# Fitting a nanobody to a mixed surface on a NimA-like flavoprotein

How can one binder satisfy acidic, basic and aromatic side chains that lie close together? Charged groups need partners to make up for the water they lose on binding, while rings and aliphatic groups need a close fit. This site poses both problems, across loops, strands and helices of a NimA-like FMN-containing flavoprotein (pyridoxamine 5'-phosphate oxidase superfamily) from Actinomycetes.

Target: MTQEILDQRAAAVIEANKYLTLGTVDAAGLPWVTPVYFTPDGHDAFYWASSPDAAHSRNLTARPDVSIAIFDSSVPIGGGSAVYFRAYATEVPADELERCASVFAARFPELRSYTAAELSGASELRLYQAKPTEHWLMVRGSDPDYGTGTDSRHPVWPRG

Starting nanobody: QVQLQESGGGLVQPGGSLRLSCAASGSISSINLMGWYRQTPGNQRELVATINTDGKANYADSLKGRFTISRENAENTVYLQMNSLKPEDTAIYYCKYRDIEGPAPFEGYWGQGTQVTVSS

Computed backbone of the complex, before any changes:
């Protein structure tokens, strides 16, 4: 199997999906999951907007190590693809906010665009980023080219 | 669904005070943000103040010190105490509610607004 093809499949899954599922850890050490609309910035970061007072926002501020899954749940059973990540998540720094907000706004023209001012100060929302440190593609055991009979996670480096 | 009922607006002389209240009913999340915006004709709604269920308040910079937001969680009611009112505070004041735990940003719910008029 070629690593390049698996990397391209992972990039395709990321680009095809509008939501990521964000896994955070609360103050008691318990898992918390939150779907968010996201925008990829190449393969360097994922962006989303949330209230800084939301549970997932408070969780990642205290413990920036997060996990992420991206998948299409609408496909027939047996036909699914998924990518998984470990990442560090933070609020987008003030000196990058203008650029990152512009990238975030460009993906979803059907949604209201938020300016940097609307994502800072006294405003209700902030812009967050996750920077992946590890990436995996799910390979189905039945995959005709890469399957080995058991579903597995293969390390990938998506090169969008 | 969420419904917001505002009250407390009216006519007041410069230097006077008013207390606005807004009660939220319906499908109220346990963690939410409520607040007040105001609007003058021909302008966009501008933030006045917000307060979350933990009691953390945020204010527009121009209004610090004259307005105080508070809330009563048992009744899902938010209050805006407006002191030392000036003619420039004349506006329609809108209550807003937002569930902050849901996926994807959405606009939230707005009240119908209550008129505040400051004139001699």
């Amino acid at each position: 199997m070629t690593q390049e093809i698996l990397d391209q499949r992972a990039a395709a899954v990321i680009e095809a999906n509008k939501y990521l599922t964000l896994g955070t850890v609360d103050a008691a050490g318990l898992p918390w999951v939150t779907p968010v609309y996201f925008t990829p910035d190449g393969h360097d970061a994922f962006y989303w907007a949330s209230s800084p007072d939301a549970a997932h926002s408070r969780n990642l501020t205290a413990r920036p190590d997060v996990s992420i899954a991206i998948f299409d749940s609408s496909v027939p059973i047996g036909g699914g693809s998924a990518v998984y990540f470990r990442a560090y998540a933070t609020e987008v720094p003030a000196d990058e906010l203008e650029r990152c907000a512009s990238v975030f706004a460009a993906r979803f023209p059907e949604l209201r665009s938020y300016t940097a001012a609307e994502l800072s100060g006294a405003s209700e929302l902030r812009l967050y980023q996750a920077k992946p440190t590890e990436h995996w593609l799910m390979v189905r055991g039945s995959d005709p080219d890469y399957g080995t009979g058991t579903d597995s996670r293969h390390p990938v480096w998506p090169r969008g | 669904q969420v419904q917001l009922q505002e009250s407390g607006g009216g006519l007041v002389q410069p230097g006077g005070s008013l207390r606005l209240s807004c009660a939220a009913s319906g499908s109220i999340s346990s963690i939410n943000l409520m607040g007040w915006y105001r609007q003058t004709p021909g302008n966009q709604r501008e933030l006045v103040a917000t307060i979350n269920t933990d009691g953390k308040a945020n204010y527009a910079d121009s209004l610090k010190g004259r307005f105080t937001i508070s809330r009563e969680n048992a009744e899902n009611t938010v209050y805006l105490q407006m002191n030392s009112l000036k003619p420039e505070d004349t506006a329609i004041y809108y209550c807003k509610y937002r569930d902050i735990e849901g996926p994807a940003p959405f606009e939230g719910y707005w009240g119908q607004g209550t008129q505040v008029t400051v004139s001699s």

All structures and binding effects here are predicted by computation, and none was measured in a laboratory. Numbering runs sequentially along each chain and follows no antibody scheme. Each round makes replacements in the reference, the best design so far, and is compared with it.

## The CDR3 loop and its surroundings

Round 1. The binder's R98, in CDR3, forms a salt bridge with the target's E124. What does R98I do?

Prediction: The variant comes out far behind, with no reliable binding pose. Isoleucine cannot pair with a carboxylate, so the lost bridge is the likely cause.

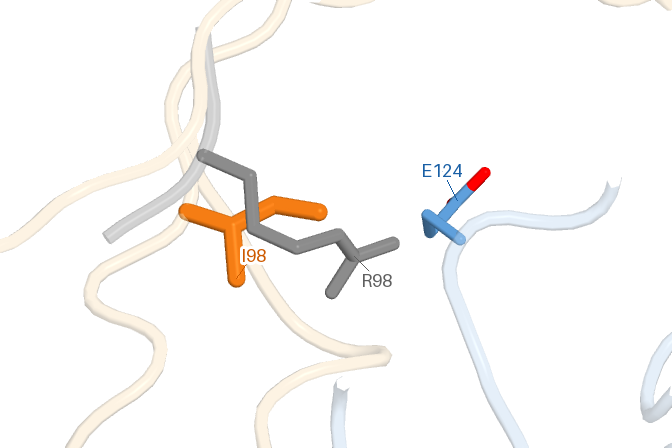
R98I near the target's E124, with the old side chain in gray, the new one in orange and target residues in blue. Each close-up shows one of several predicted models, with close polar atoms joined by dashes; the text goes by what most predictions agree on, which may be fewer bonds.

Round 2. In CDR3, A104 grazes the target's Y19 and Y37, and F106 has no lasting contact. How does A104D/F106D fare?

Prediction: It comes out ahead and becomes the reference. D104 rests against the target's Y19 and hydrogen-bonds to it, while D106 hydrogen-bonds to the target's Y114. Carboxylates are good acceptors for tyrosine hydroxyls, which plausibly explains the gain, though the credit cannot be divided.

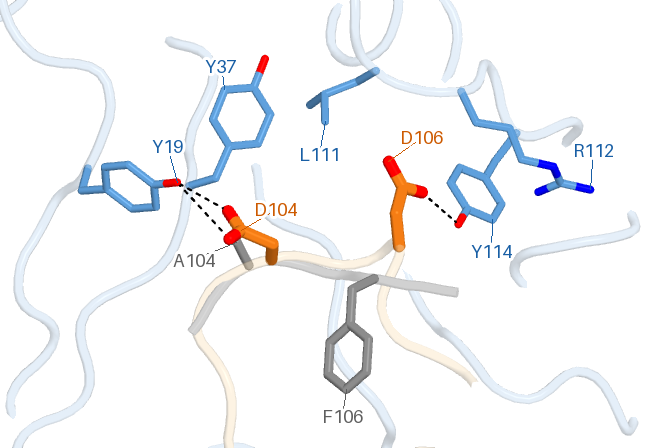
A104D/F106D among the target's Y19, Y37, L111, R112 and Y114.

Round 3. Besides its salt bridge, R98 now touches the target's L125. The binder's P105 lies against the target's A49 and Y114, and its backbone hydrogen-bonds to Y114. What follows from R98V/P105V?

Prediction: The pair falls far behind, and no dependable pose emerges. Losing the arginine may be enough, as in round 1, so this says little about valine at 105.

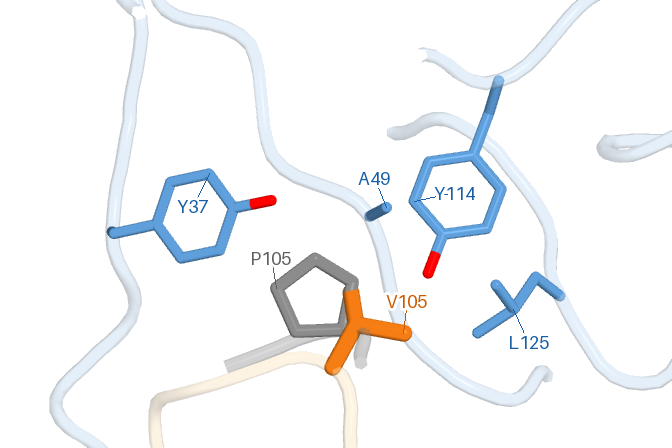
P105V with the target's Y37, A49, Y114 and L125.

Round 4. In CDR2, the binder's D54 forms a salt bridge with the target's R58. What is the effect of D54A?

Prediction: The two designs come out about level, and the reference stays. Alanine makes no lasting contact, so this bridge seems to contribute little, perhaps because water serves both charges nearly as well.

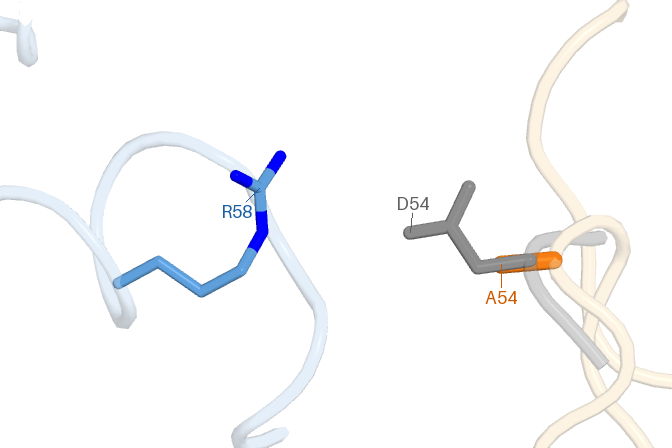
D54A beside the target's R58.

## The flank at the target's R112 and Y114, and position 98

Round 5. G108, in the binder's CDR3, has no lasting contact with the target. Where does G108Y land?

Prediction: Ahead, and the tyrosine is carried forward. It only brushes the target's R112 and Y114. An aromatic ring suits such neighbors, but contacts this light do not fully explain the gain.

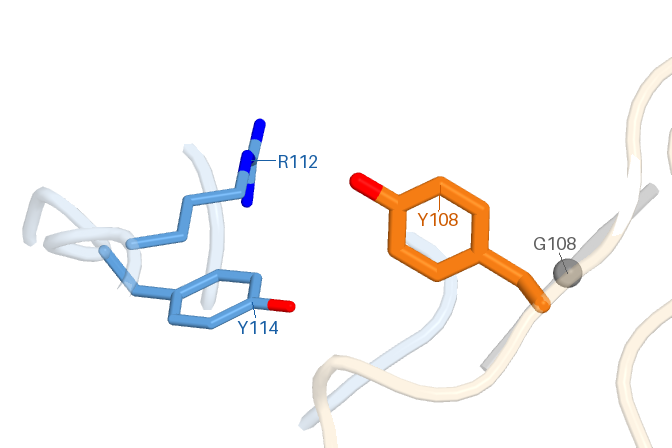
G108Y near the target's R112 and Y114.

Round 6. The binder's R98 engages the target's E124 and L125, while Y108 brushes R112 and Y114. What happens with R98Y/Y108F?

Prediction: This design ends up far behind, without a trustworthy pose. The missing charge at 98 is again the suspect, and the effect of removing the hydroxyl at 108 cannot be separated from it.

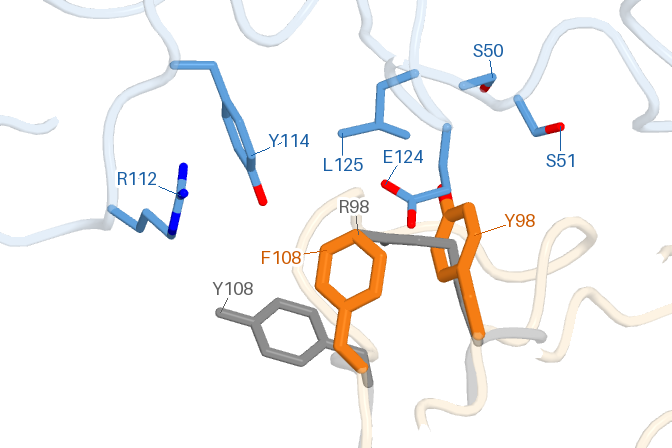
R98Y/Y108F with the target's S50, S51, R112, Y114, E124 and L125.

Round 7. Y108 touches the target's R112 and Y114 only lightly. How does Y108L compare?

Prediction: It comes out far behind. Leucine finds no steady partner, and the binder's P105 loses its packing against the target's Y37. Position 108 may influence how the whole loop sits, and hydrophobic bulk alone does not appear to substitute for tyrosine.

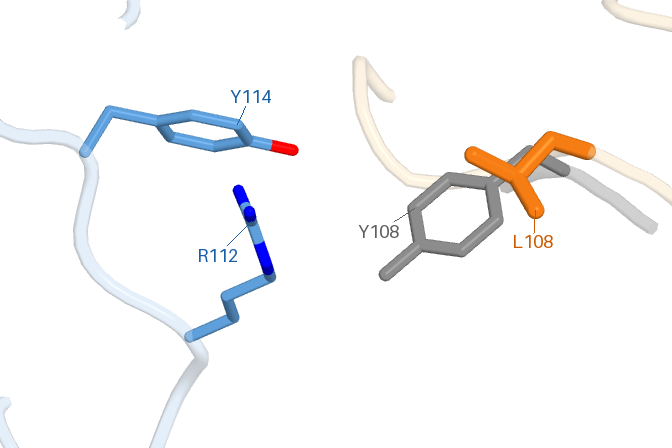
Y108L near the target's R112 and Y114.

Round 8. The binder's D106 hydrogen-bonds to the target's Y114, and Y108 grazes both that residue and R112. What does D106E/Y108K bring?

Prediction: The variant trails by a wide margin. E106 keeps the hydrogen bond and also leans on Y114, but K108 puts a positive charge close to the target's R112. Repulsion is a reasonable explanation, although the lost ring or the longer acid could also contribute.

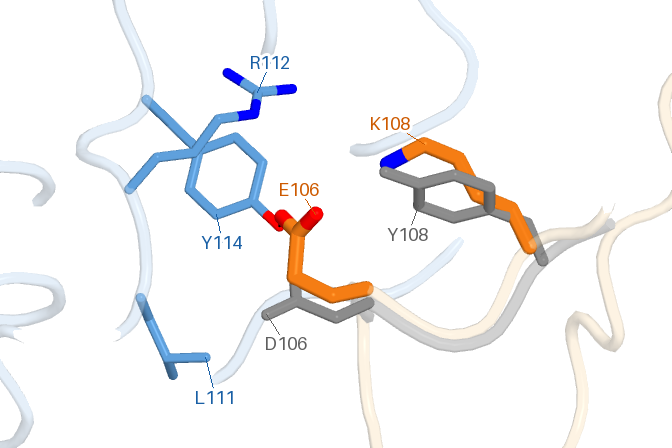
D106E/Y108K with the target's L111, R112 and Y114.

Round 9. R98 pairs with the target's E124 and lies against L125. What does R98Y do alone?

Prediction: It lands far behind, with no reliable pose, so this replacement suffices to account for round 6. Neither isoleucine nor the larger, polar tyrosine stands in for arginine, which suggests that the positive charge matters.

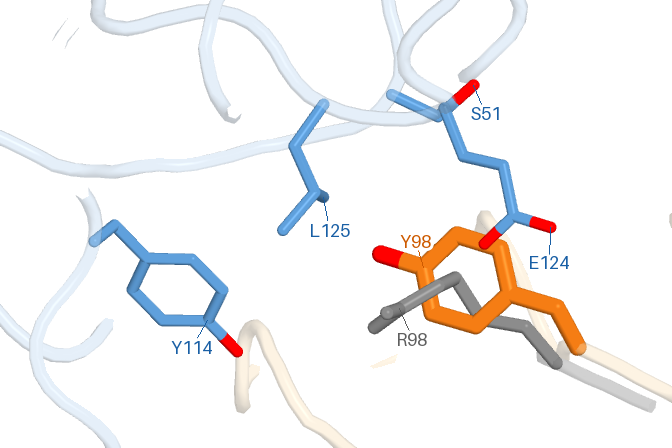
R98Y with the target's S51, Y114, E124 and L125.

## The rim at the target's R58

Round 10. Neither I31 in CDR1 nor E107 in CDR3 holds a steady contact with the target. How does I31D/E107D turn out?

Prediction: It comes out ahead, and both replacements enter the reference. D31 just reaches the target's R58, and D107 has no steady partner. The binder's Y37 gains packing against the target's E124, and D106 against R112, while the D54 bridge to R58 and the P105 contact with A49 disappear. An acid near R58 may help, as may a small shift in pose, but the contacts single out neither replacement.

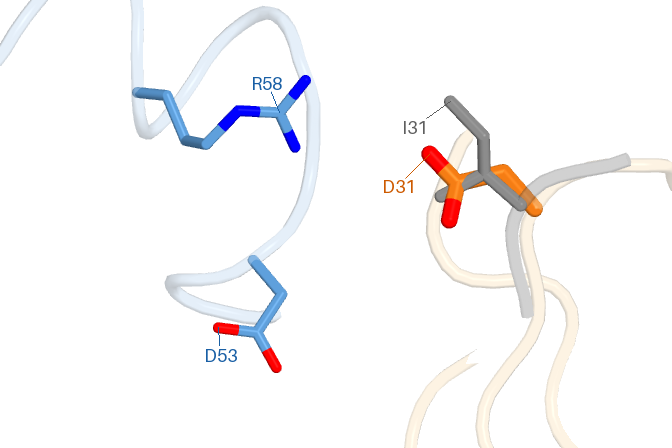
I31D near the target's D53 and R58.

## Around the target's E124

Round 11. The binder's K96, at the base of CDR3, lies against the target's E124 and forms a salt bridge with it. D104 touches and hydrogen-bonds to the target's Y19. What comes of K96Y/D104A?

Prediction: The pair comes out far behind. Y96 still touches E124 but offers a neutral hydrogen bond in place of the bridge, and A104 merely grazes the target's Y37. Although P105 regains A49, the binder's Y37 loses its packing on E124, L47 leaves the target's A122, and N52 loses its hydrogen bond to the target's D53. Either replacement could be responsible.

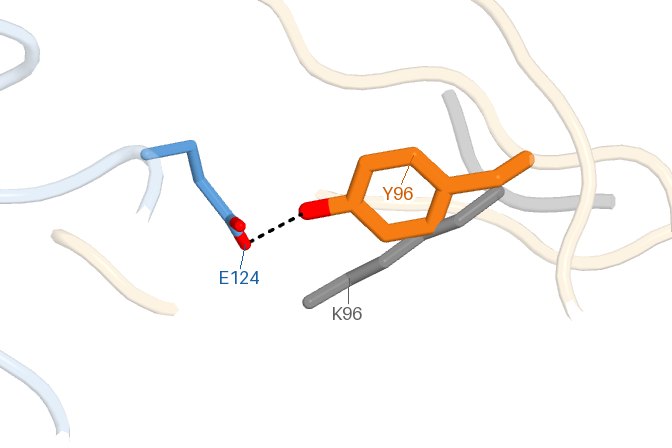
K96Y beside the target's E124.

Round 12. With K96 bridging to the target's E124 in the reference, what does K96E do?

Prediction: It too finishes far behind. E96 makes no lasting contact, the binder's Y37 loses both its hydrogen bond and its packing with E124, and N52 again lets go of D53, though P105 picks up A49. Turning a countercharge into a like charge probably unsettles the whole cluster around E124.

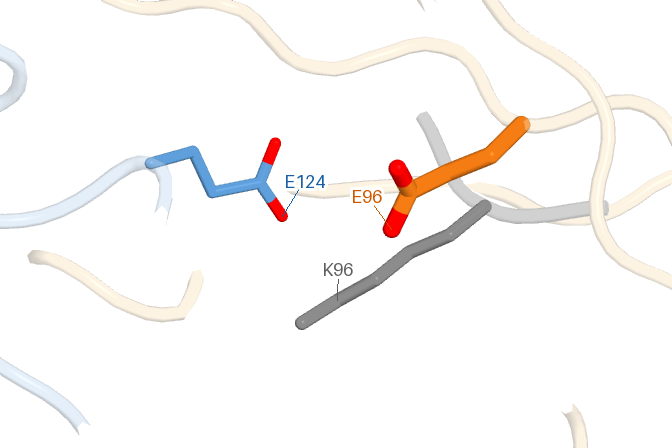
K96E beside the target's E124.

Round 13. L33, in CDR1, rests against the target's E124. P105 contacts the target's Y37, L111 and Y114, with a backbone hydrogen bond to Y114. How does L33R/P105L fare?

Prediction: Far behind, despite many new contacts. R33 forms salt bridges with the target's D53 and E124 and hydrogen-bonds to S51 and the E124 backbone. L105 touches the target's A49, F104 and Y114 and keeps the backbone bond. However, the binder's Y37 loses its packing on E124, I100 leaves S51, and P103 loses its backbone hydrogen bond with the target's Y37. Crowding by arginine or the loss of proline's rigidity might displace the loop, but the two cannot be told apart.

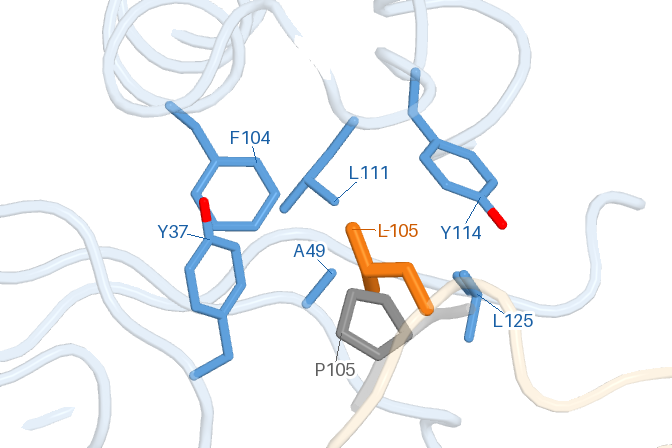
P105L among the target's Y37, A49, F104, L111, Y114 and L125.

## The loop from the target's S51 to A54

Round 14. The binder's I100 nestles against the target's S51, D53 and A54. D106 touches the target's L111 and R112 and hydrogen-bonds to Y114 and the R112 backbone. What is the result of I100W/D106L?

Prediction: The design drops far behind and yields no credible pose. Tryptophan may be too large for the space, and leucine's side chain cannot accept hydrogen bonds. Either could explain the result.

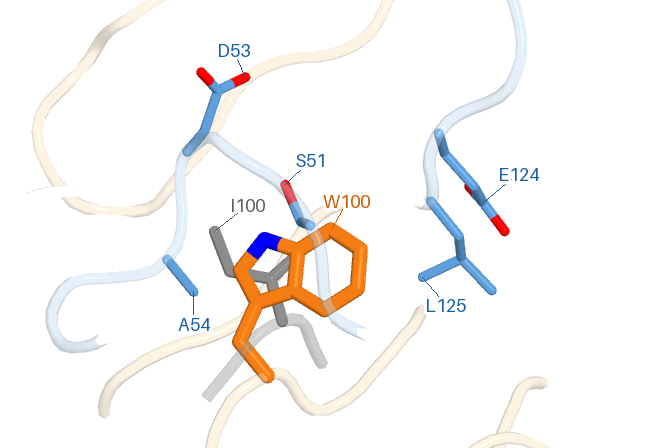
I100W with the target's S51, D53, A54, E124 and L125.

Round 15. Starting from the same I100 and D106 contacts, what about I100M/D106L?

Prediction: Again the variant is far behind, with no reliable pose. Slimmer, flexible methionine brings no rescue, so tryptophan's bulk is unlikely to be the whole story. The shared D106L is a suspect, but so is the loss of isoleucine.

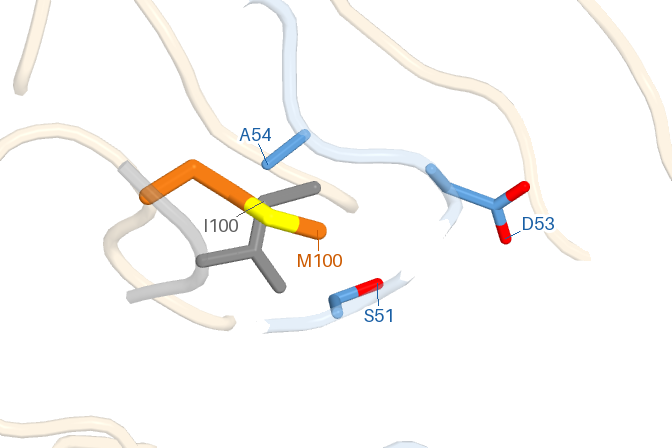
I100M with the target's S51, D53 and A54.

Round 16. I100 contacts the target's S51, D53 and A54. What does its isomer do, in I100L?

Prediction: It comes out far behind. L100 keeps D53 and A54 but loses S51. Elsewhere, the binder's D31 gains a hydrogen bond to the target's A55 backbone, D54 bridges to R58 again and R98 packs against E124. In exchange, L47 loses the target's A122, N52 loses D53, and E101 loses its packing on A54. Isoleucine's branch next to the backbone may set both the local fit and the loop's shape. The previous two rounds therefore cannot be blamed on D106L alone.

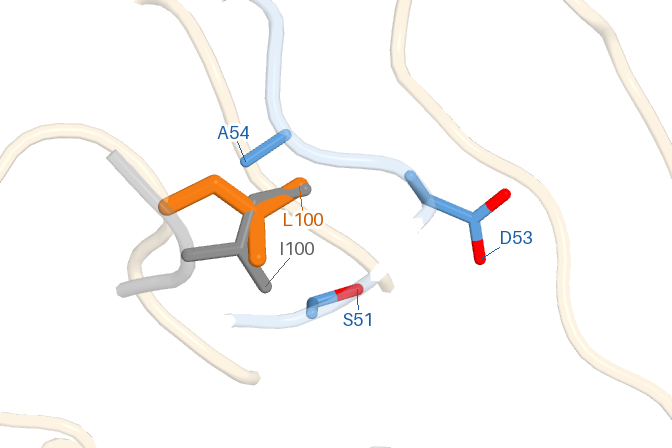
I100L with the target's S51, D53 and A54.

## The interface as a whole

The best design is the reference from round 10, carrying I31D/A104D/F106D/E107D/G108Y. It comes out far ahead of the starting nanobody in the prediction, and its interface is modelled with confidence.

Final nanobody: QVQLQESGGGLVQPGGSLRLSCAASGSISSDNLMGWYRQTPGNQRELVATINTDGKANYADSLKGRFTISRENAENTVYLQMNSLKPEDTAIYYCKYRDIEGPDPDDYYWGQGTQVTVSS

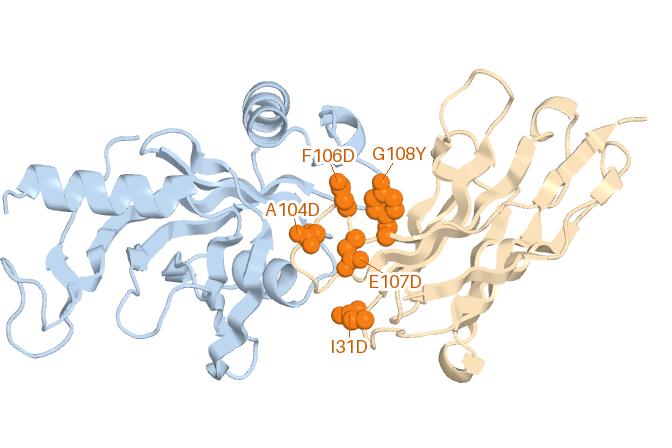
The final complex, with the target in pale blue, the binder in pale orange and side chains that differ from the start as orange spheres.

The predictions favor two positive side chains, the binder's K96 and R98, paired with the target's E124, with the binder's L33 and Y37 packed around it. They favor isoleucine at 100 against the target's S51 to A54 loop, where the binder's N52 and K56 also engage D53.

On the tyrosine-rich side, the favored design has short acids at 104 and 106, accepting hydrogen bonds from the target's Y19 and Y114. It keeps prolines at 103 and 105 and has tyrosine at 108. Aspartates at 31 and 107 are favored as a pair, while the salt bridge from position 54 appears dispensable.

The predictions argue against removing the charge at 98, reversing it at 96, and putting leucine at 100 or 108. Less certainly, they argue against a positive charge beside the target's R112. Extra contacts are no guide in themselves when they come at the cost of those already seating CDR3.